Tuning a minibinder against a bacterial DUF4920 domain-containing protein

Target sequence: MKKTMLAILFFVISISYIHAGNGNKYGKEITLKEKTKISSILADPQKYLGKTVLVEGTVVAVCEKRGCWMELASDEKFQKIKIKVKDGEIVFPLEEAGKTALVEGTVYEIKMTKEQAIEAAKHEAEEHGTKFDPASVKGPVTLYQIKGLGAVIK

Starting binder, 83 residues: DRRRREADRAYRRFLRYLERRRRYRDTARDLAYFLEGGGGRSLRRQIRNAINFLENQAERNRRDRRFRRQARQLIRALRRLLQ

Here is the predicted structure of the unmutated complex.
């Protein structure tokens, strides 16, 4: 009975320490040690297609609805990459925007017809609460993204 | 708008301070991403994200008094845009 009170207090202290000390962890433990530049992936995406990489960048956006993706700023100015996670597996809170993320994940491509690209851009604009002009899509689009397996955000 | 001009002046001053120093190169790059239209976010969300970024950067660089002061000046100006 006395040990139960000590366990509750210790548990509360442990929660506070974890939240304050180590950043927020998501998904699997990170296993790769060497980082790949986001600019390198986007400059030659075929080299990295299907490969697991470790990337680092400032979180510039998080999905406002379900937190099922985030975007990291590249080491190149005004460049970014999307980190997509399986719905329900990982959830990124909006508060992670502005922090630094270290992400292990697999590079993949999305090939879209013009019509598919229009629909995807419309859906993305709805997620961001922004307007979308269909005329801005000129033809088929290939996107390169990372399927996030594990992340640490500080 | 007076609030926007004040925020722009605070941003330009801080960016100039950051760009002179190699250790702040990544901070300057990312700040420009948030404030010069690098994302397709609503304006309010973009400003909130910039404030979060600046608060985190000020804490990481708390030993640099000019960094903290200029970051706080910019944060205040950005918050006034949200009001």

The site centres on strands of the target, where Thr58, Val60 and Gly98 offer a largely nonpolar surface. Around it lie a loop running from Ser74 through Phe78, and polar residues such as Glu64, Thr100 and His128. The binder approaches with its second and third helices and the loop between them. All structures and effects described here are computed, and none has been measured. Each round mutates the best design so far, called the template, and is judged against it.

Round 1 introduces F53L, which, per the model, probably impairs recognition of the target severely. Phe53, in the binder's third helix, rests on target Thr58 and Gly98. With leucine, the complex can no longer be modelled reliably. Glycine leaves the backbone exposed, and a flat ring plausibly covers that surface better than a smaller, branched side chain.

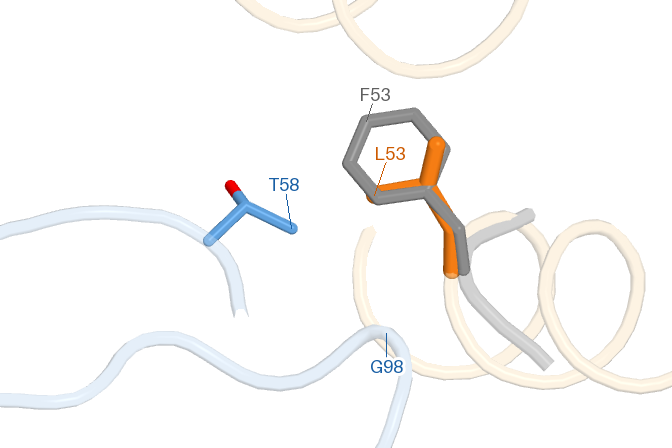
F53L beside target Thr58 and Gly98, with the old side chain gray, the new one orange and target residues blue. These views use one predicted model apiece and draw its polar contacts as dashes; the description keeps to bonds found in a majority of the models.

In round 2, the T27V variant ranks about level with the template for predicted binding. Neither threonine nor valine at this second-helix position keeps in contact with the target, which may explain the indifference. Binder Asn52 gains a hydrogen bond to the backbone of target Glu95, without evident benefit. Thr27 stays.

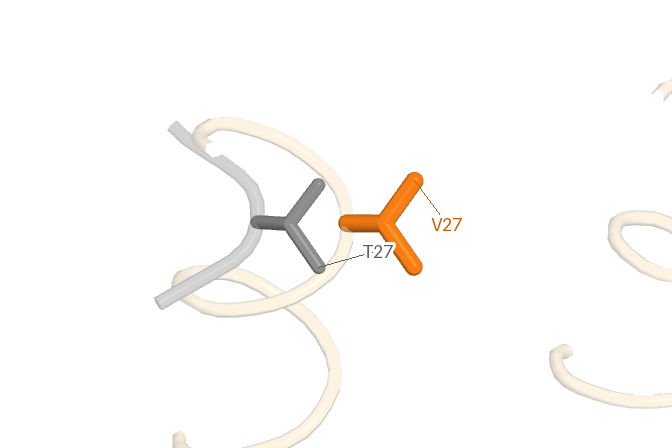
T27V, with no target residue near enough to be drawn.

The binder bearing A32V/R41Y, in round 3, is predicted to engage the target far less tightly than the template. In the second helix, Val32 touches target Phe78 as alanine did, but binder Glu36 loses its hold on that ring. In the loop, Arg41 forms a salt bridge with target Glu71 and a hydrogen bond to His128, despite lying near the like-charged Lys80. Tyrosine gives up these bonds, instead lying against Ala61 and His128 and hydrogen bonding to the Val62 backbone. Either mutation could be responsible.

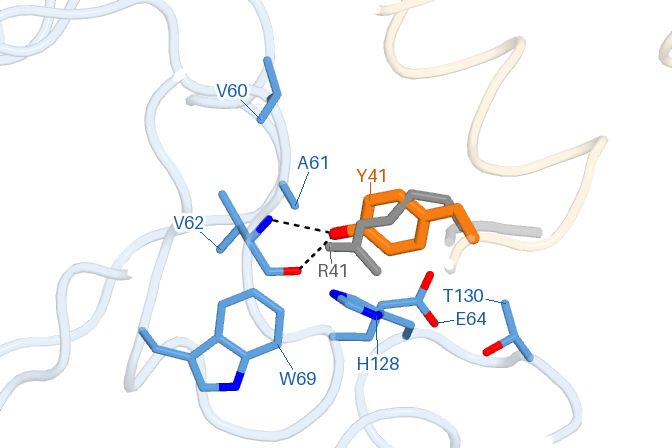
R41Y among target residues including Ala61, Val62 and His128.

With F34I, in round 4, the binder is expected to bind much more weakly. Phe34 reaches from the second helix onto target Thr58 and Val60, and the isoleucine variant yields no trustworthy complex. Isoleucine is also hydrophobic, so the ring's shape and reach seem to matter.

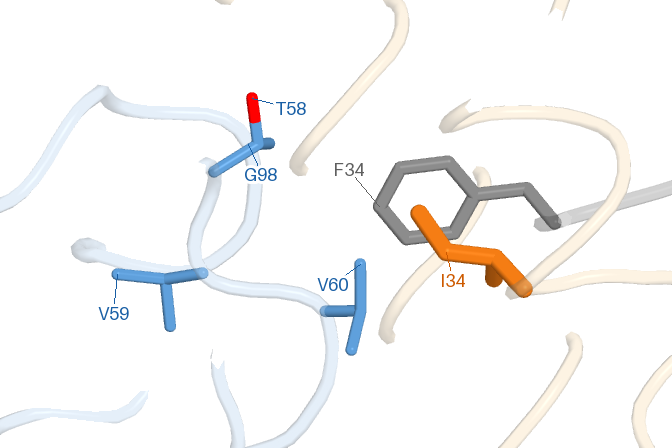
F34I facing target Thr58, Val59, Val60 and Gly98.

For R45N/N49D, in round 5, the prediction is weakened binding. Both positions are in the third helix. The salt bridge from Arg45 to target Glu64 becomes a hydrogen bond from asparagine, Asp49 keeps the contact with target Ala97, and binder Asn52 again bonds to the Glu95 backbone. Removing a positive charge and adding a negative one may be unfavorable near the target's glutamates, though the two effects cannot be separated.

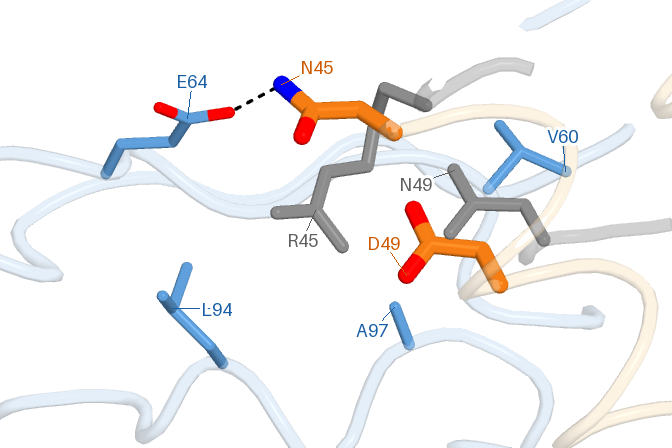
R45N/N49D with target Val60, Glu64, Leu94 and Ala97.

Round 6 brings S42W, which the model suggests enhances recognition. Ser42, in the binder's loop, only grazes target His128, and tryptophan makes no lasting contact of its own. Its neighbors do gain contacts: Leu43 settles against target Gly129, and Arg45 hydrogen bonds to the backbone of target Glu127. The bulky ring may help indirectly by repositioning the loop. This variant becomes the template.

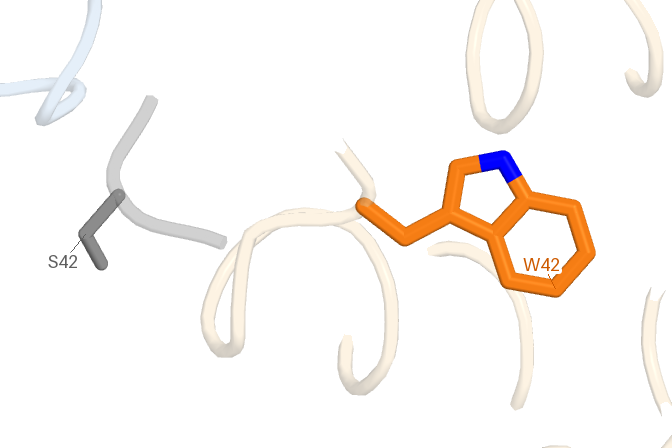
S42W, with the old binder overlaid on the new pose and no target residue near enough to be drawn.

Benchmarked against this template, the D30T variant of round 7 ranks far lower for predicted binding. Asp30, in the second helix, sits against target Thr58 and hydrogen bonds to it. With threonine, the model finds no convincing arrangement of the pair. A neutral, branched side chain probably cannot reproduce the carboxylate's bond.

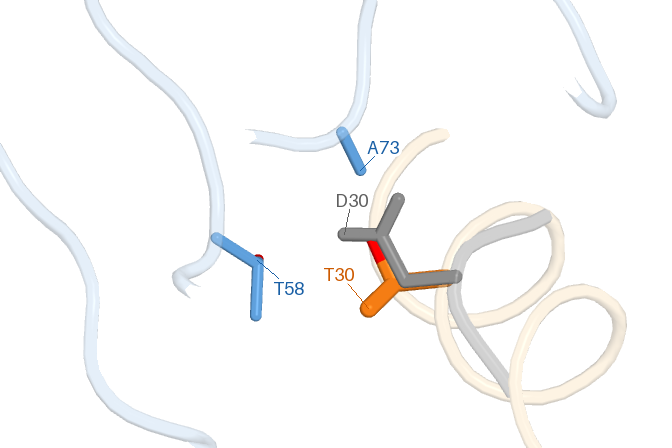
D30T near target Thr58 and Ala73.

In round 8, the binder carrying F34L/R60H is modelled as engaging the target much less tightly. Leu34 retains target Val60 but loses Thr58. Arg60, in the third helix, hydrogen bonds to target Thr100 and the Lys154 backbone, whereas the shorter histidine makes no sustained contact. Binder Ala32 also parts from target Phe78. The loss fits a need for phenylalanine at 34, but either mutation may contribute.

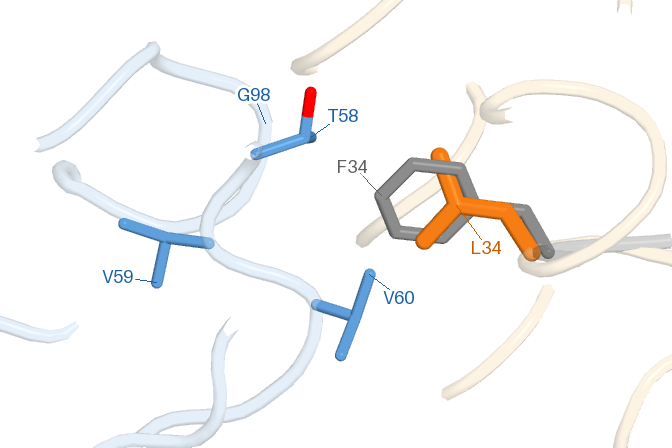
F34L facing target Thr58, Val59, Val60 and Gly98.

Given N52G in round 9, the binder should bind less strongly, according to the prediction. Asn52 only brushes target Glu95 and Ala97, and glycine loses even that. Such light contacts hardly explain the drop; glycine's flexibility may loosen the third helix, which also carries Phe53.

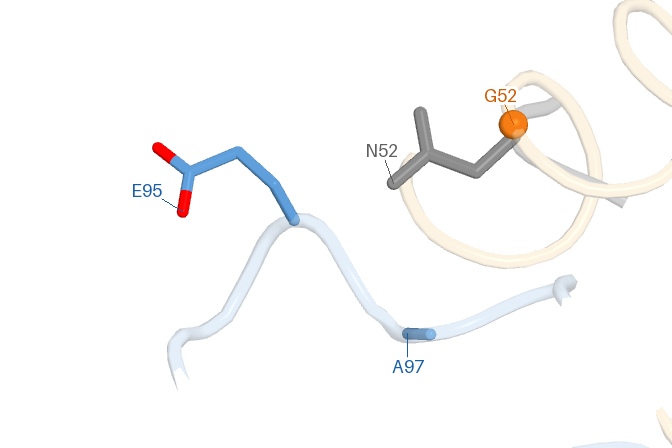
N52G opposite target Glu95 and Ala97.

Round 10 tests F34Q, and the computed verdict is greatly weakened binding. No dependable complex emerges. Glutamine puts a flexible, polar amide where the ring covered target Thr58 and Val60, probably a poor match for their methyl groups.

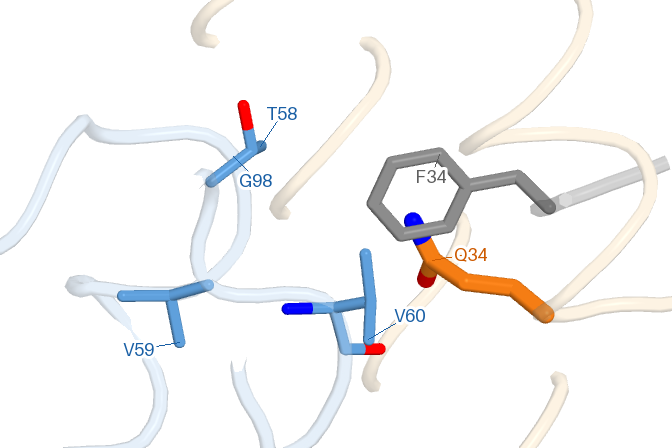
F34Q next to target Thr58, Val60 and Gly98.

Per the model, A32W in round 11 probably impairs recognition. Tryptophan still touches target Phe78, as alanine did, but binder Tyr33 and Glu36 both lose that ring. Glu36 also lost it in the variant containing Val32, which suggests that bulk at 32 crowds out neighboring contacts.

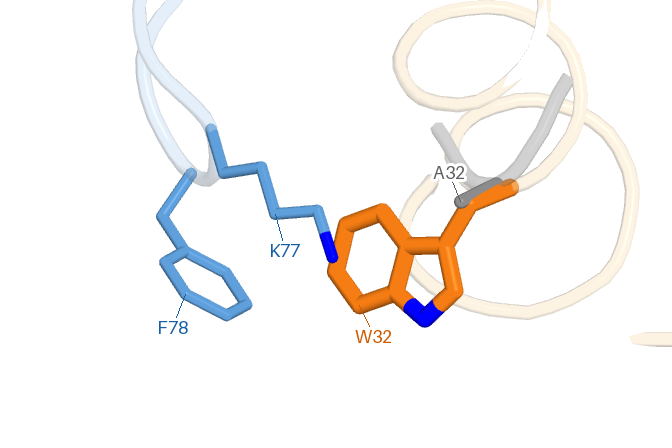
A32W beside target Lys77 and Phe78.

The R29A/N52I variant of round 12 falls far below the template in predicted binding, and its placement on the target is unreliable. Arg29, in the second helix, hydrogen bonds to the backbone of target Ser74 and Asp75 and lies along Asp75 and Lys77. Alanine can offer neither that reach nor those bonds. This is a plausible cause, although replacing the lightly engaged Asn52 with isoleucine may also cost something.

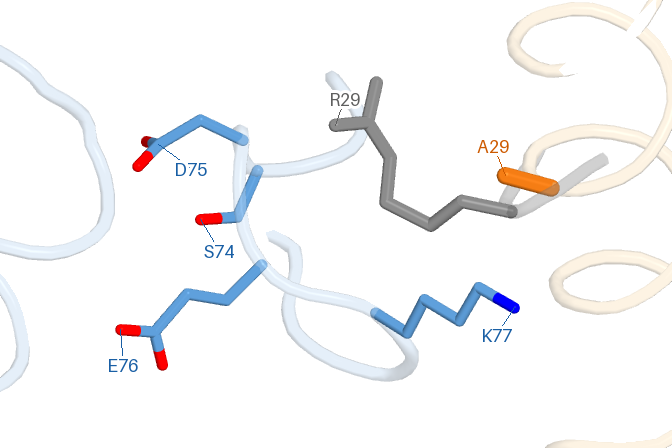
R29A by the target loop of Ser74, Asp75, Glu76 and Lys77.

With R60K, in round 13, the binder is predicted to engage the target about as tightly as the template. Lysine only skims target Thr100 and Lys154, so arginine's hydrogen bonds there appear dispensable, at least when a long, positive side chain remains. The template keeps Arg60.

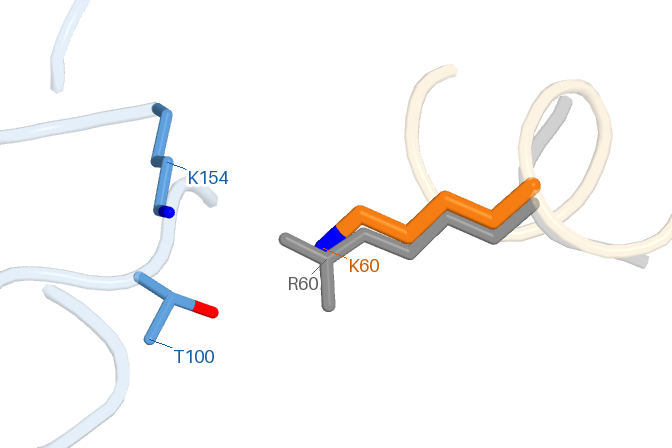
R60K near target Thr100 and Lys154.

If the binder takes F34Y, as in round 14, it is expected to bind far less strongly. Tyrosine preserves the ring that covers target Thr58 and Val60, yet the model cannot settle on a complex. The added hydroxyl may lack room or a bonding partner. Together with the other replacements, this points to a snug, nonpolar fit for Phe34.

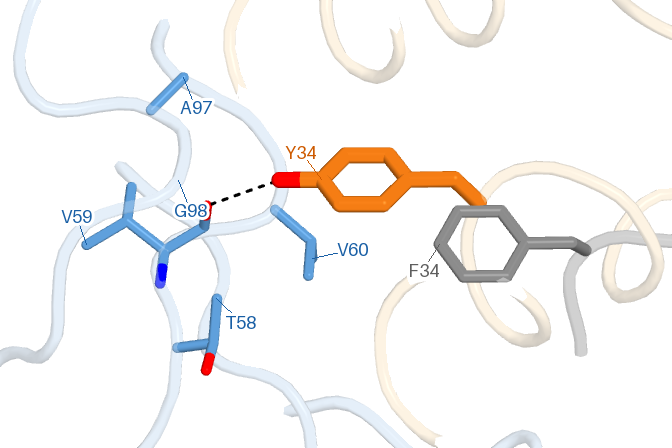
F34Y amid target Thr58, Val59, Val60, Ala97 and Gly98.

For L43F/F53L, in round 15, the forecast is sharply weakened binding, with no credible complex. In the template, Leu43 lies on target Gly129 and Phe53 on Thr58 and Gly98. F53L was very damaging alone in round 1, so this result says little about phenylalanine at 43, except that it does not rescue the loss.

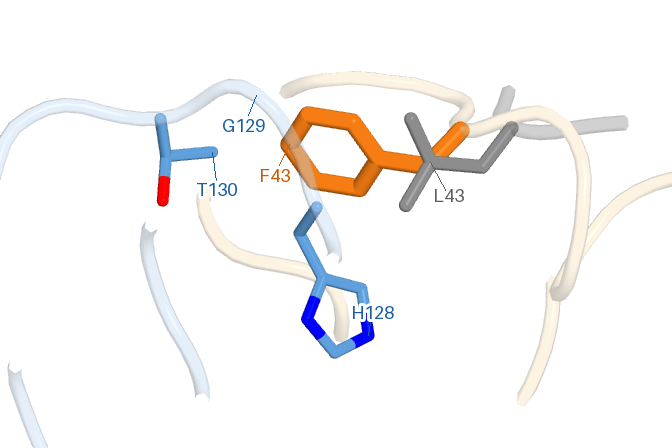
L43F alongside target His128, Gly129 and Thr130.

Round 16 makes L43R, which the model indicates enhances recognition. Arginine keeps leucine's contact with target Gly129 and adds a hydrogen bond to the His128 backbone, while binder Arg45 loses its bond to the Glu127 backbone. A long side chain with a hydrogen-donating tip may suit the exposed carbonyls where this target helix ends. The variant becomes the template.

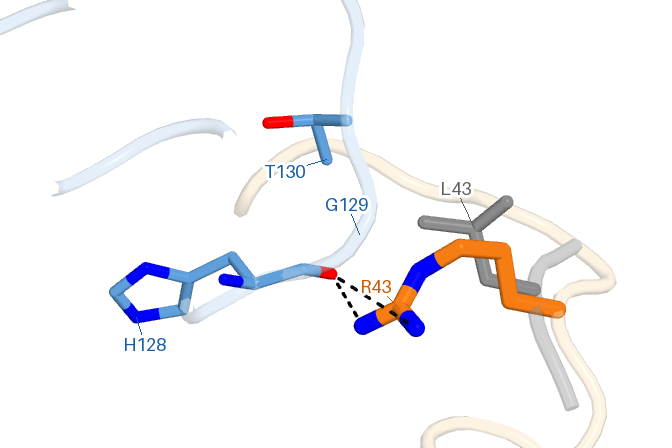
L43R alongside target His128, Gly129 and Thr130.

Against that template, the Y33F/R45Q variant of round 17 ranks higher for predicted binding. In the second helix, Phe33 keeps tyrosine's contacts with target Val60, Phe78 and Lys80 and adds Gln79. Gln45 simply rests against target Glu64, giving up the salt bridge. Shedding the hydroxyl may let the ring seat better, but neither mutation is tested alone. Both are kept.

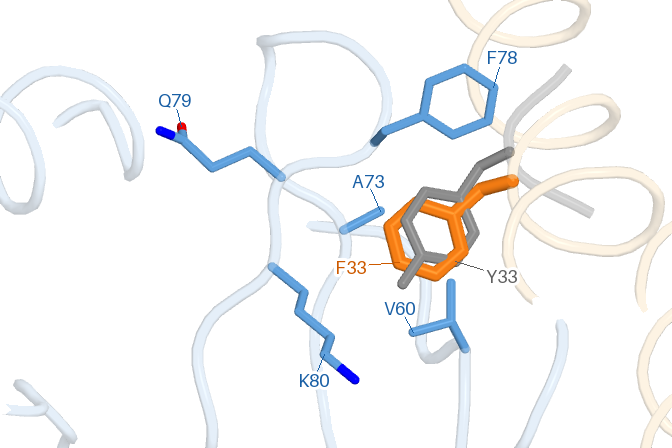
Y33F surrounded by target Val60, Ala73, Phe78, Gln79 and Lys80.

This design is the best overall. It carries Y33F/S42W/L43R/Q45 in place of the original Tyr33, Ser42, Leu43 and Arg45, has a confidently modelled interface, and is predicted to bind far better than the starting binder.

Final sequence: DRRRREADRAYRRFLRYLERRRRYRDTARDLAFFLEGGGGRWRRQQIRNAINFLENQAERNRRDRRFRRQARQLIRALRRLLQ

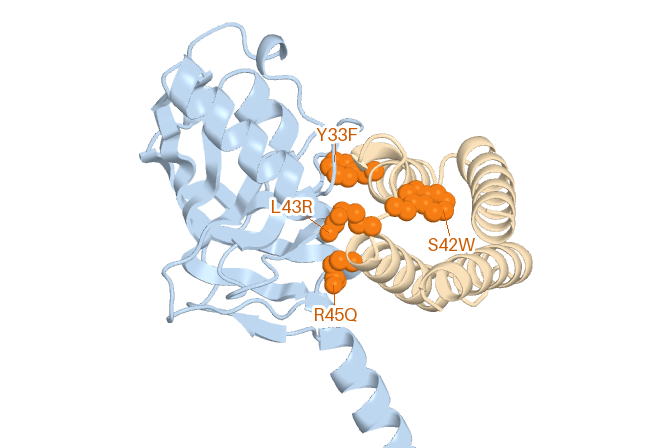
The whole final complex, with the target pale blue, the binder pale orange and side chains that differ from the start as orange spheres.

For this target, the predictions favor a core built around target Thr58: binder Phe34 spanning it and Val60, Phe53 covering it and Gly98, and Asp30 hydrogen bonding to it. Even conservative replacements at these positions fare badly. Beside target Phe78, they favor a small residue at binder position 32 and an aromatic ring at 33. Arg29, bonded to the adjacent target loop, seems worth keeping, though it is only changed as part of a pair.

The edge allows more freedom. The models prefer tryptophan at binder position 42 and arginine at 43, near target His128 and Gly129, although Arg43 shows only packing in the final complex. Valine is tolerated at 27, lysine at 60, and glutamine at 45 alongside Phe33, so the salt bridge to target Glu64 appears optional. They argue against glycine at 52, tryptophan at 32, the R45N/N49D and A32V/R41Y pairs, and above all any disturbance of the contacts around target Thr58.